The target was ribosomal RNA large subunit methyltransferase H from Nitrospirota.

Target sequence: MAYKKKIRILWVGKTREGYLQAGIDRYTGLLKHHADLQIKTIREERGCKDRNLAIKKEGERILRAVDGDFILLSERGILLDSLKFAELLDRRERLTFVLGGPFGVDRPVYEGAEMVLSLSPLTFTHEMSRLILLEQLYRAFTIIKGKGYHY

Starting minibinder sequence: QSPEELIEELFRRIFRNFLKSAGDKKSLEALKKFLREMEKEFGNSPRLKELIQSMLEHVEKLEERLSQ

Folding the sequences together gives this model.
Amino acid sequence: MAYKKKIRILWVGKTREGYLQAGIDRYTGLLKHHADLQIKTIREERGCKDRNLAIKKEGERILRAVDGDFILLSERGILLDSLKFAELLDRRERLTFVLGGPFGVDRPVYEGAEMVLSLSPLTFTHEMSRLILLEQLYRAFTIIKGKGYHY
Amino acid sequence: QSPEELIEELFRRIFRNFLKSAGDKKSLEALKKFLREMEKEFGNSPRLKELIQSMLEHVEKLEERLSQ
Repeated sequence: MAYKKKIRILWVGKTREGYLQAGIDRYTGLLKHHADLQIKTIREERGCKDRNLAIKKEGERILRAVDGDFILLSERGILLDSLKFAELLDRRERLTFVLGGPFGVDRPVYEGAEMVLSLSPLTFTHEMSRLILLEQLYRAFTIIKGKGYHY
Repeated sequence: QSPEELIEELFRRIFRNFLKSAGDKKSLEALKKFLREMEKEFGNSPRLKELIQSMLEHVEKLEERLSQ
């Protein structure tokens, strides 16, 4: 416990659903016992009729905001089970996660990602994926603690 | 392990963590809203629908106790 892992999460747009914000606040509180957690909200292109332009602008903001390597969360990504996700987390001092807006991210963000992961075999809304990521992170720390000093 | 079993485990973990801090009506209302949105999203799965309905009934009983 000399220092905590640094976890940075970037997501596009504010969380507008109050029940999701309540869940996010709950898991953020739990995670701060295990990690130095930063969440950065990338400005969303709301109301833009040209979806491709909106996604491009959001992607440019994402790529300017990341600091080094990042893991993209996408329904098209590789699904890791909880043990493998915990191993990924355990091996790193720093991790950056990116979640896109309602329409995902553009190709440059996919190509810039170190890895593309999926949170579940089922598709979730972009705001729900925020809660699920935080829950999966908490579970990963619980798994790491279960393996702890005794390994 | 099936996709439904993975999602079921996820829901049980979220539910448990919400309940650990659900000492007031506001917290239970947020949990109830979460469960109703999951019902809309996953209502096509009989297993997940039954699980969510069971959890909603549990929350509703807890709400009754806090209201009185």

All structures and binding outcomes below were predicted by computer, not measured.

## Mutant 1: position 30

The substitution was alanine 30 to tyrosine in the binder's second helix, where the alanine only grazed target Tyr19 and Ala22. It was predicted to strengthen binding, and the mutant became the incumbent. The new ring packed against target Gly18, Tyr19 and Ala22, probably covering a helix surface that a methyl group could hardly reach.

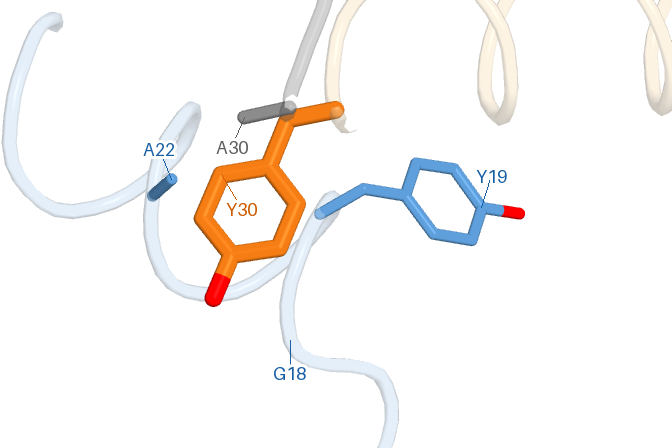
Alanine 30 to tyrosine beside target Gly18, Tyr19 and Ala22, with the old side chain gray, the new one orange and target residues blue. Throughout, dashed lines are the polar contacts of just the one model drawn; the text counts only contacts that most of the models share.

## Mutant 2: positions 13, 14 and 20

This mutant combined arginine 13 to threonine, isoleucine 14 to methionine and lysine 20 to tryptophan. Binder Arg13 had formed a salt bridge with target Glu135 while lying against the like-charged Arg139. Binder Ile14 had touched target Glu135, and the lysine had brushed target Arg26.

The mutant ranked far worse and could not be placed reliably on the target. Losing the salt bridge may have contributed, although no substitution was isolated.

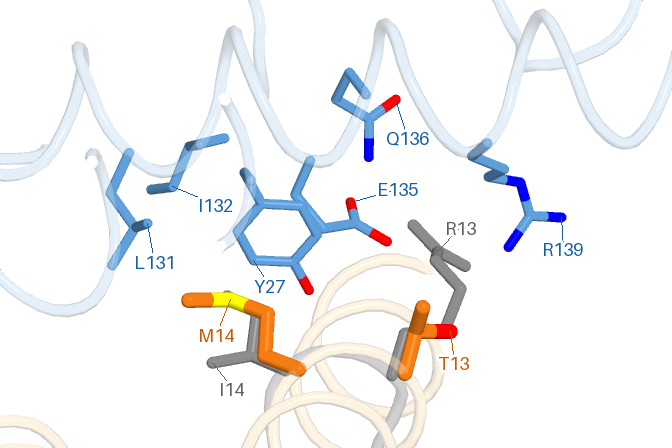
Arginine 13 to threonine and isoleucine 14 to methionine near target Tyr27, Glu135 and Arg139.

## Mutant 3: positions 13, 30 and 37

The substitutions were arginine 13 to isoleucine, tyrosine 30 to phenylalanine and glutamate 37 to serine. The arginine had paired with target Glu135, while the tyrosine and glutamate both lay against target Tyr19. Together they were predicted to be severely damaging, and no dependable pose emerged. Isoleucine cannot form a salt bridge, but the missing tyrosine hydroxyl or the shortened residue 37 could also have mattered.

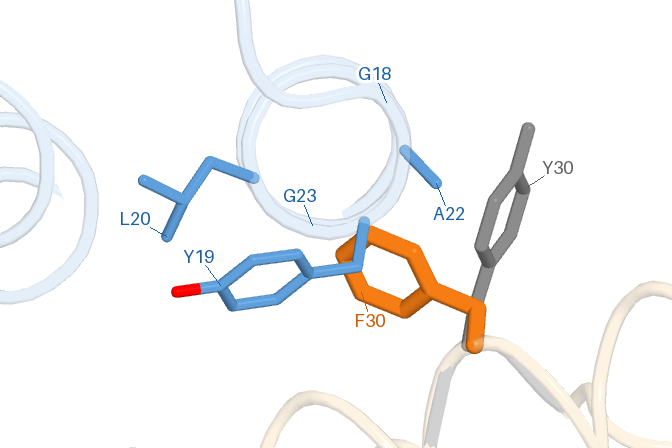
Tyrosine 30 to phenylalanine, overlaid on the earlier design's pose, near target Gly18, Tyr19 and Ala22.

## Mutant 4: position 34

Phenylalanine 34 to leucine altered a second-helix residue that rested on target Tyr19, Met128 and Leu131. A much weaker binder was expected. Leucine reached the same residues, so the contacts did not explain the loss. It may have filled this hydrophobic patch less completely in this particular design.

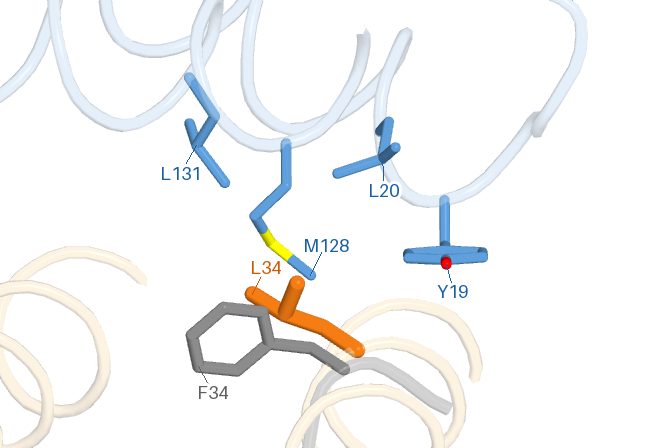
Phenylalanine 34 to leucine among target Tyr19, Met128 and Leu131.

## Mutant 5: position 42

Phenylalanine 42 to tryptophan enlarged a binder ring that sat against Leu122 and Phe124 in a target loop. The mutant ranked worse. Tryptophan kept the contact with Leu122 but lost Phe124, suggesting that the bulkier ring fitted the loop less well.

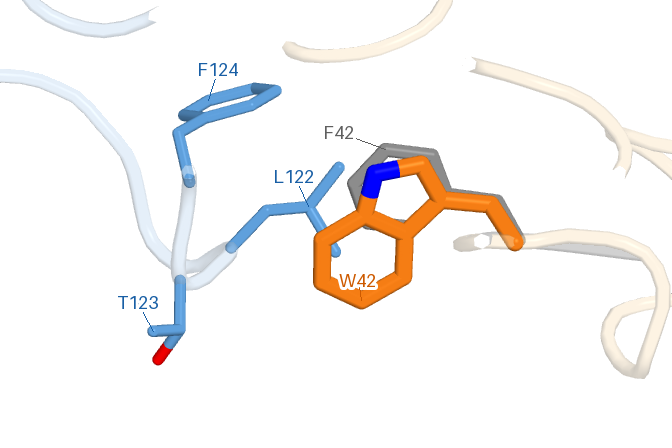
Phenylalanine 42 to tryptophan beside target Leu122, Thr123 and Phe124.

## Mutant 6: positions 34, 41 and 64

Phenylalanine 34 to leucine was combined with glutamate 41 to histidine and glutamate 64 to alanine. The phenylalanine had contacted target Tyr19, Met128 and Leu131. Binder Glu41 had skimmed target Thr123, and binder Glu64, in the third helix, had no lasting target contact. The set was predicted to be advantageous, and all of it passed into the incumbent.

Binder His41 packed on target Leu122 and Phe124, while binder Leu34 retained only target Tyr19. Binder Phe11 also reached target Leu122 and Phe124, and binder Phe18 reached target Leu131, although binder residues 37, 38 and 42 lost contacts. Since the leucine alone had ranked far worse, one or both partners evidently compensated, plausibly through histidine's ring meeting the hydrophobic loop.

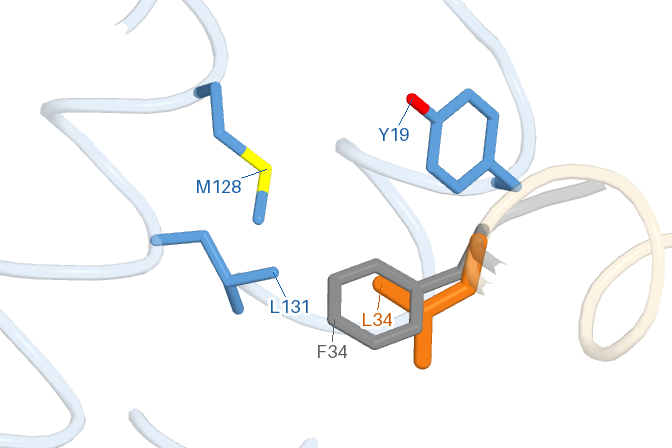
Phenylalanine 34 to leucine near target Tyr19, Met128 and Leu131.

## Mutant 7: position 37

Glutamate 37 to alanine shortened a binder side chain that now lay against target Met128. This was predicted to weaken binding. The alanine touched target Tyr19 instead, while binder Phe11 and His41 lost target Leu122 and binder Phe18 lost target Leu131. The longer side chain may have helped seat this version of the binder.

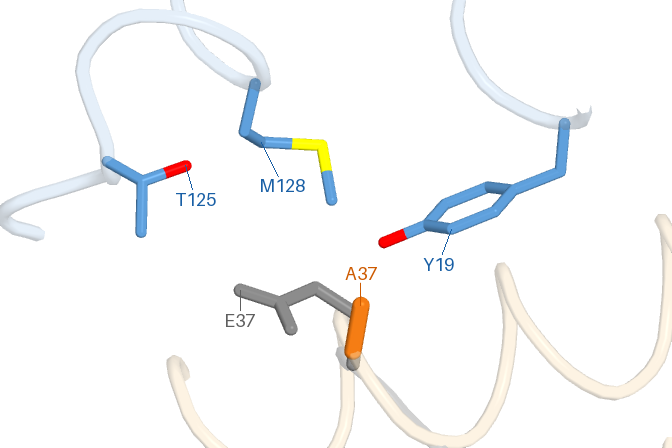
Glutamate 37 to alanine near target Tyr19, Thr125 and Met128.

## Mutant 8: position 21

Serine 21 to glycine affected a first-helix residue in marginal contact with target Arg26. The mutant ranked far worse. Glycine remained just as peripheral, but binder Asn17 traded a hydrogen bond with target Arg26 for one with Tyr27. Binder Leu10 and Phe11 lost contacts with the target loop, while binder Leu34 gained target Met128. Glycine's flexibility may have shifted the helix in a way that this set of side chains accommodated poorly.

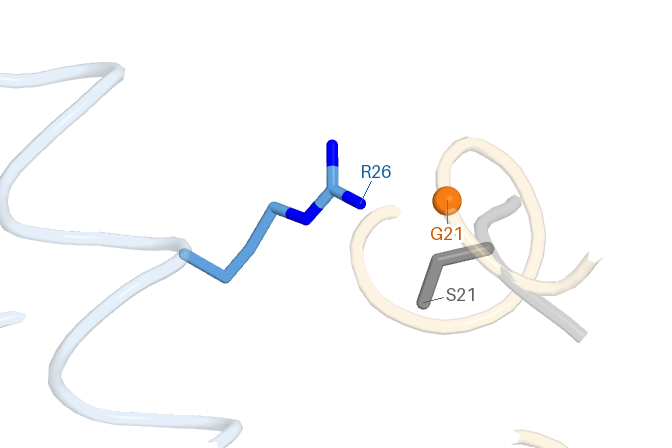
Serine 21 to glycine beside target Arg26.

## Mutant 9: positions 6, 7 and 38

This mutant carried leucine 6 to glutamine, isoleucine 7 to valine and methionine 38 to phenylalanine. Of the old residues, only the isoleucine had steadily touched the target, at Pro121 and Leu122. It was expected to be a weaker binder.

Valine preserved those contacts, glutamine reached target Pro121 and the new phenylalanine met target Met128. Target Leu122 gained binder Phe42 but lost binder Phe11 and His41. That rearrangement, or a polar glutamine beside the nonpolar proline, may have outweighed the gains.

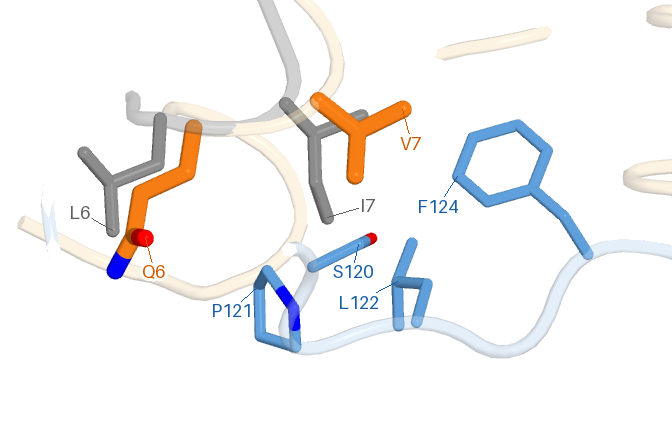
Isoleucine 7 to valine and leucine 6 to glutamine near target Pro121, Leu122 and Phe124.

## Mutant 10: positions 3, 11, 18 and 30

The substitutions were proline 3 to glutamine, phenylalanine 11 to aspartate, phenylalanine 18 to tyrosine and tyrosine 30 to phenylalanine. Binder Pro3 and Phe11 had covered the target loop at Pro121, Leu122 and Phe124. Binder Phe18 had touched target Tyr19, Gly23 and Leu131, and binder Tyr30 the patch around target Tyr19.

Binding was predicted to weaken sharply, with no trustworthy arrangement of the complex. A charged aspartate facing the hydrophobic loop was a plausible but unproven cause.

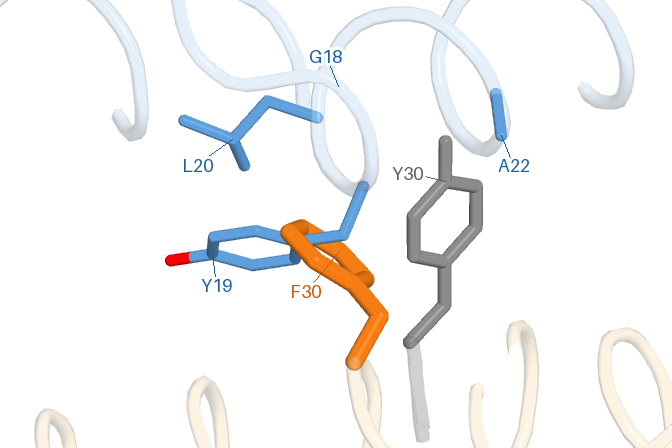
Tyrosine 30 to phenylalanine, superimposed on the earlier design's pose, beside target Gly18, Tyr19 and Ala22.

## Mutant 11: positions 10, 13, 17 and 37

Leucine 10 to isoleucine accompanied arginine 13 to serine, asparagine 17 to aspartate and glutamate 37 to lysine. The leucine had packed on target Phe124, Ile132 and Glu135, and the arginine had paired with Glu135. The asparagine had hydrogen-bonded to target Arg26, and the glutamate had touched target Met128.

This combination ranked far worse, and its placement was too uncertain to interpret. Removing the salt bridge while altering nearby packing and hydrogen bonding probably disrupted the first helix's fit.

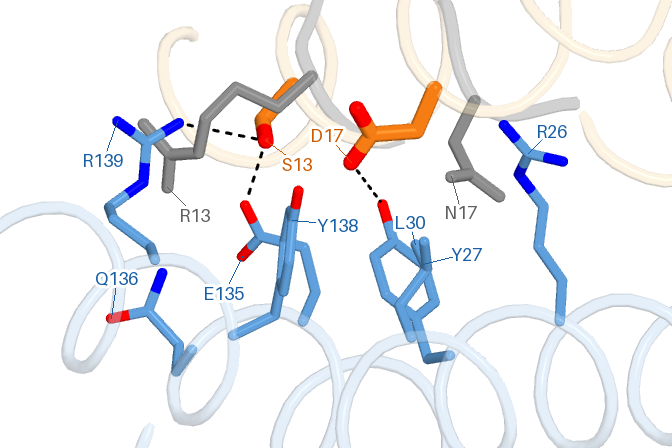
Arginine 13 to serine and asparagine 17 to aspartate near target Arg26, Tyr27, Glu135 and Arg139.

## Mutant 12: positions 21, 39 and 58

Serine 21 to glycine was joined by glutamate 39 to arginine and histidine 58 to glutamine. The serine had grazed target Arg26, and the others had made no steady target contact. The prediction was for weaker binding.

Neither the arginine nor the glutamine engaged the target. Binder Asn17 gained a hydrogen bond to target Tyr27 and contact with Leu30, and binder Leu34 reached target Leu131. However, binder Leu10 and Phe11 withdrew from the target loop, much as with glycine alone, which may explain the decline.

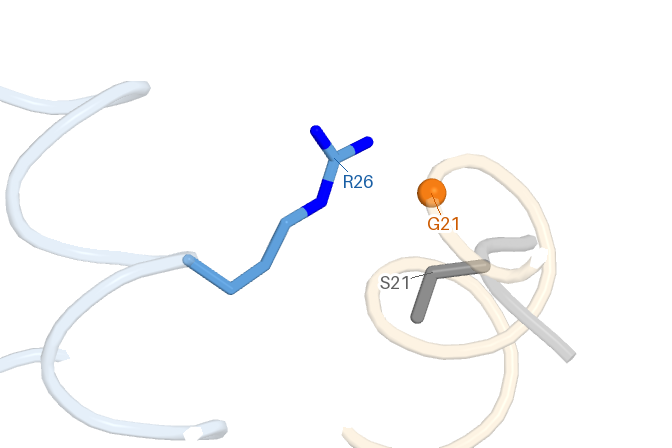
Serine 21 to glycine next to target Arg26.

## Mutant 13: position 34

Leucine 34 to asparagine replaced a binder residue resting on target Tyr19. The substitution was predicted to be highly damaging and left no credible bound pose. Because the side chains are similar in size, the likely problem was a polar amide facing a hydrophobic patch.

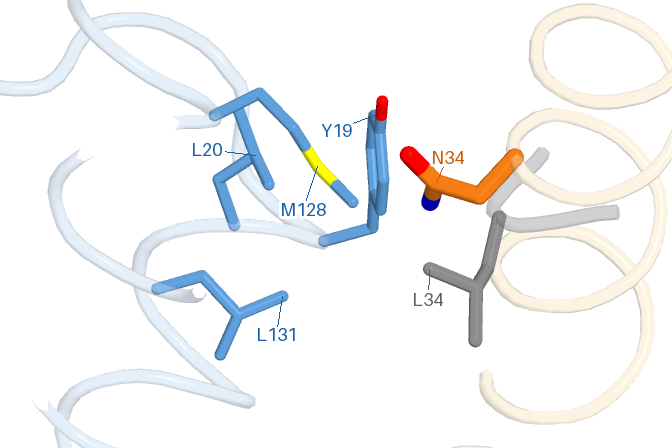
Leucine 34 to asparagine, laid over the earlier design's pose, near target Tyr19, Met128 and Leu131.

## Mutant 14: positions 3, 18, 21 and 37

This mutant combined proline 3 to alanine, phenylalanine 18 to leucine, serine 21 to glycine and glutamate 37 to alanine. The proline had touched target Pro121, and the phenylalanine target Tyr19, Gly23 and Leu131. The serine had brushed target Arg26, and the glutamate had met target Met128. A stronger binder was expected, and it became the incumbent.

Binder Ala3 kept target Pro121, binder Leu18 lay on target Arg26 and Tyr27, and binder Ala37 touched target Tyr19. Binder Asn17 shifted toward target Tyr27 and Leu30, binder Leu34 gained target Met128, and binder His41 lost target Leu122. The substitutions at 21 and 37 had each ranked worse alone, so their effect depended on context. Leucine 18 may have suited the shifted fit, but it was not tested separately.

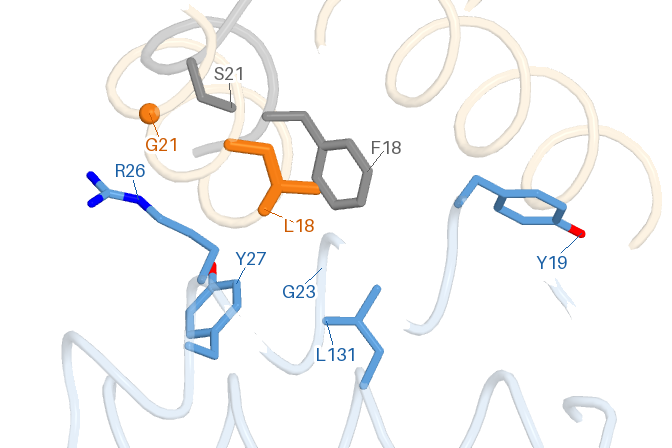
Phenylalanine 18 to leucine and serine 21 to glycine near target Gly23, Arg26 and Tyr27.

## Mutant 15: positions 7, 13, 30 and 37

The substitutions were isoleucine 7 to valine, arginine 13 to lysine, tyrosine 30 to phenylalanine and alanine 37 to methionine. The isoleucine had contacted target Pro121 and Leu122, and the arginine had paired with target Glu135. The tyrosine and alanine had both touched target Tyr19.

The mutant ranked far worse, with its position on the target unresolved. Lysine kept the positive charge, so either arginine's shape mattered or the accompanying substitutions were responsible.

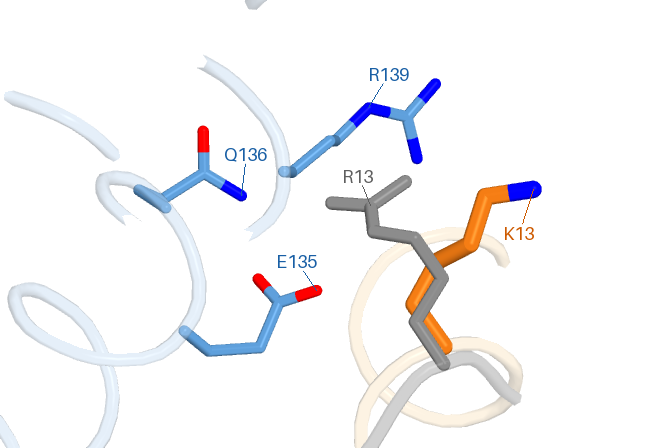
Arginine 13 to lysine near target Glu135, Gln136 and Arg139.

## Mutant 16: position 9

Glutamate 9 to aspartate shortened a first-helix residue with no stable target contact. It was predicted to be tolerated, ranking about level with the incumbent, which was retained. Aspartate kept the charge and also stayed clear of the target, probably explaining the lack of effect.

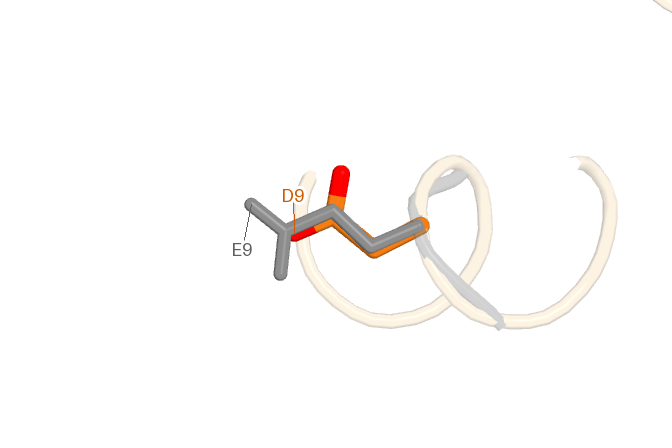
Glutamate 9 to aspartate, with no target residue close enough to be drawn.

## Mutant 17: positions 7, 9 and 38

Isoleucine 7 to valine and glutamate 9 to aspartate were combined with methionine 38 to phenylalanine. The isoleucine had touched target Pro121 and Leu122, the glutamate nothing consistently, and the methionine target Met128. The set was predicted to strengthen binding and was carried forward.

Binder Phe38 spanned target Phe124 and Met128, although binder Leu34 lost Met128. Binder Val7 kept target Leu122, while binder Leu6 took over target Pro121. Aspartate alone had been neutral, so added aromatic packing was a plausible source of the gain. The same valine and phenylalanine had ranked worse in mutant 9, which had glutamine at position 6 and a different background.

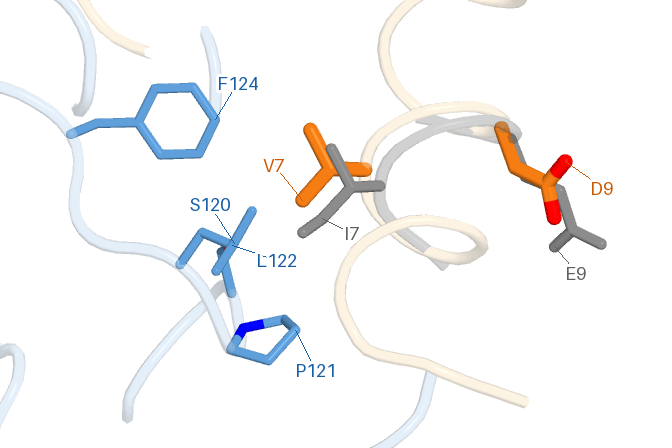
Isoleucine 7 to valine and glutamate 9 to aspartate, with target Pro121, Leu122 and Phe124.

## Mutant 18: position 15

Phenylalanine 15 to glutamine changed a first-helix residue that made no persistent target contact. The mutant was expected to be a far weaker binder. Glutamine did not touch the target either, yet binder Ala3, Phe11 and Tyr30 lost target Pro121, Phe124 and Gly18, respectively, while binder Asn17 gained target Tyr138. The phenylalanine may have supported the binder's core and kept its helices aligned.

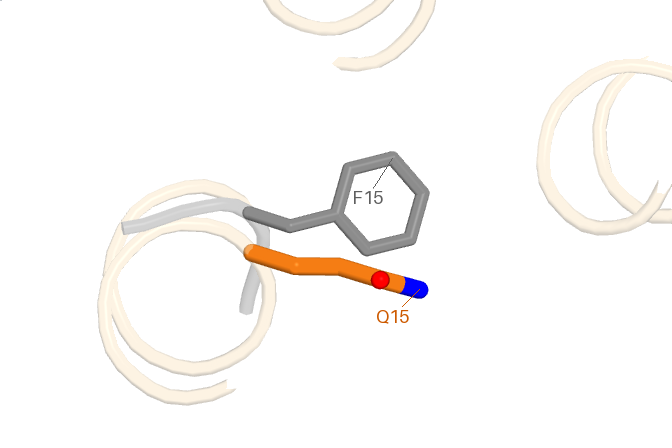
Phenylalanine 15 to glutamine, with no target residue near enough to be shown.

## What the predictions favored

Mutant 17 was the best design overall, accumulating the substitutions of mutants 1, 6, 14 and 17. It ranked far better than the start and had a confidently predicted interface.

Final sequence: QSAEELVEDLFRRIFRNLLKGAGDKKSLEYLKKLLRAFEKHFGNSPRLKELIQSMLEHVEKLEARLSQ

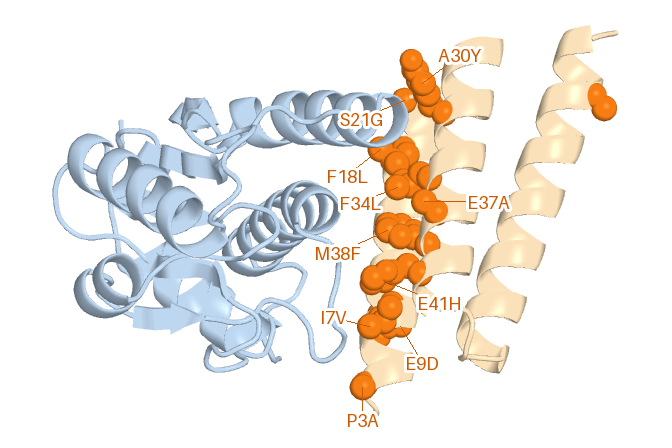
The final complex, with the target pale blue, the binder pale orange and side chains that differ from the start as orange spheres.

The predictions favored nonpolar cover for the target's Pro121, Leu122 and Phe124 loop, supplied by binder Ala3, Leu6, Val7, Leu10, Phe11, Phe38 and Phe42. Binder His41 added packing and a hydrogen bond to the backbone of target Thr123. Around target Tyr19, Met128 and Leu131, they favored tyrosine at binder position 30 and hydrophobic residues at 34 and 38.

Polar contacts came from binder Arg13, paired with target Glu135, and binder Asn17, hydrogen-bonded to target Arg26 and Tyr27, with binder Leu18 packed alongside. Every mutant lacking Arg13 ranked far worse, though each carried other substitutions.

The predictions argued against asparagine at binder position 34, tryptophan at 42 and glutamine at 15, and less directly against aspartate at 11. Leu34, Gly21 and Ala37 in the binder were favored only in combination with other substitutions, and each was predicted to be damaging when introduced alone.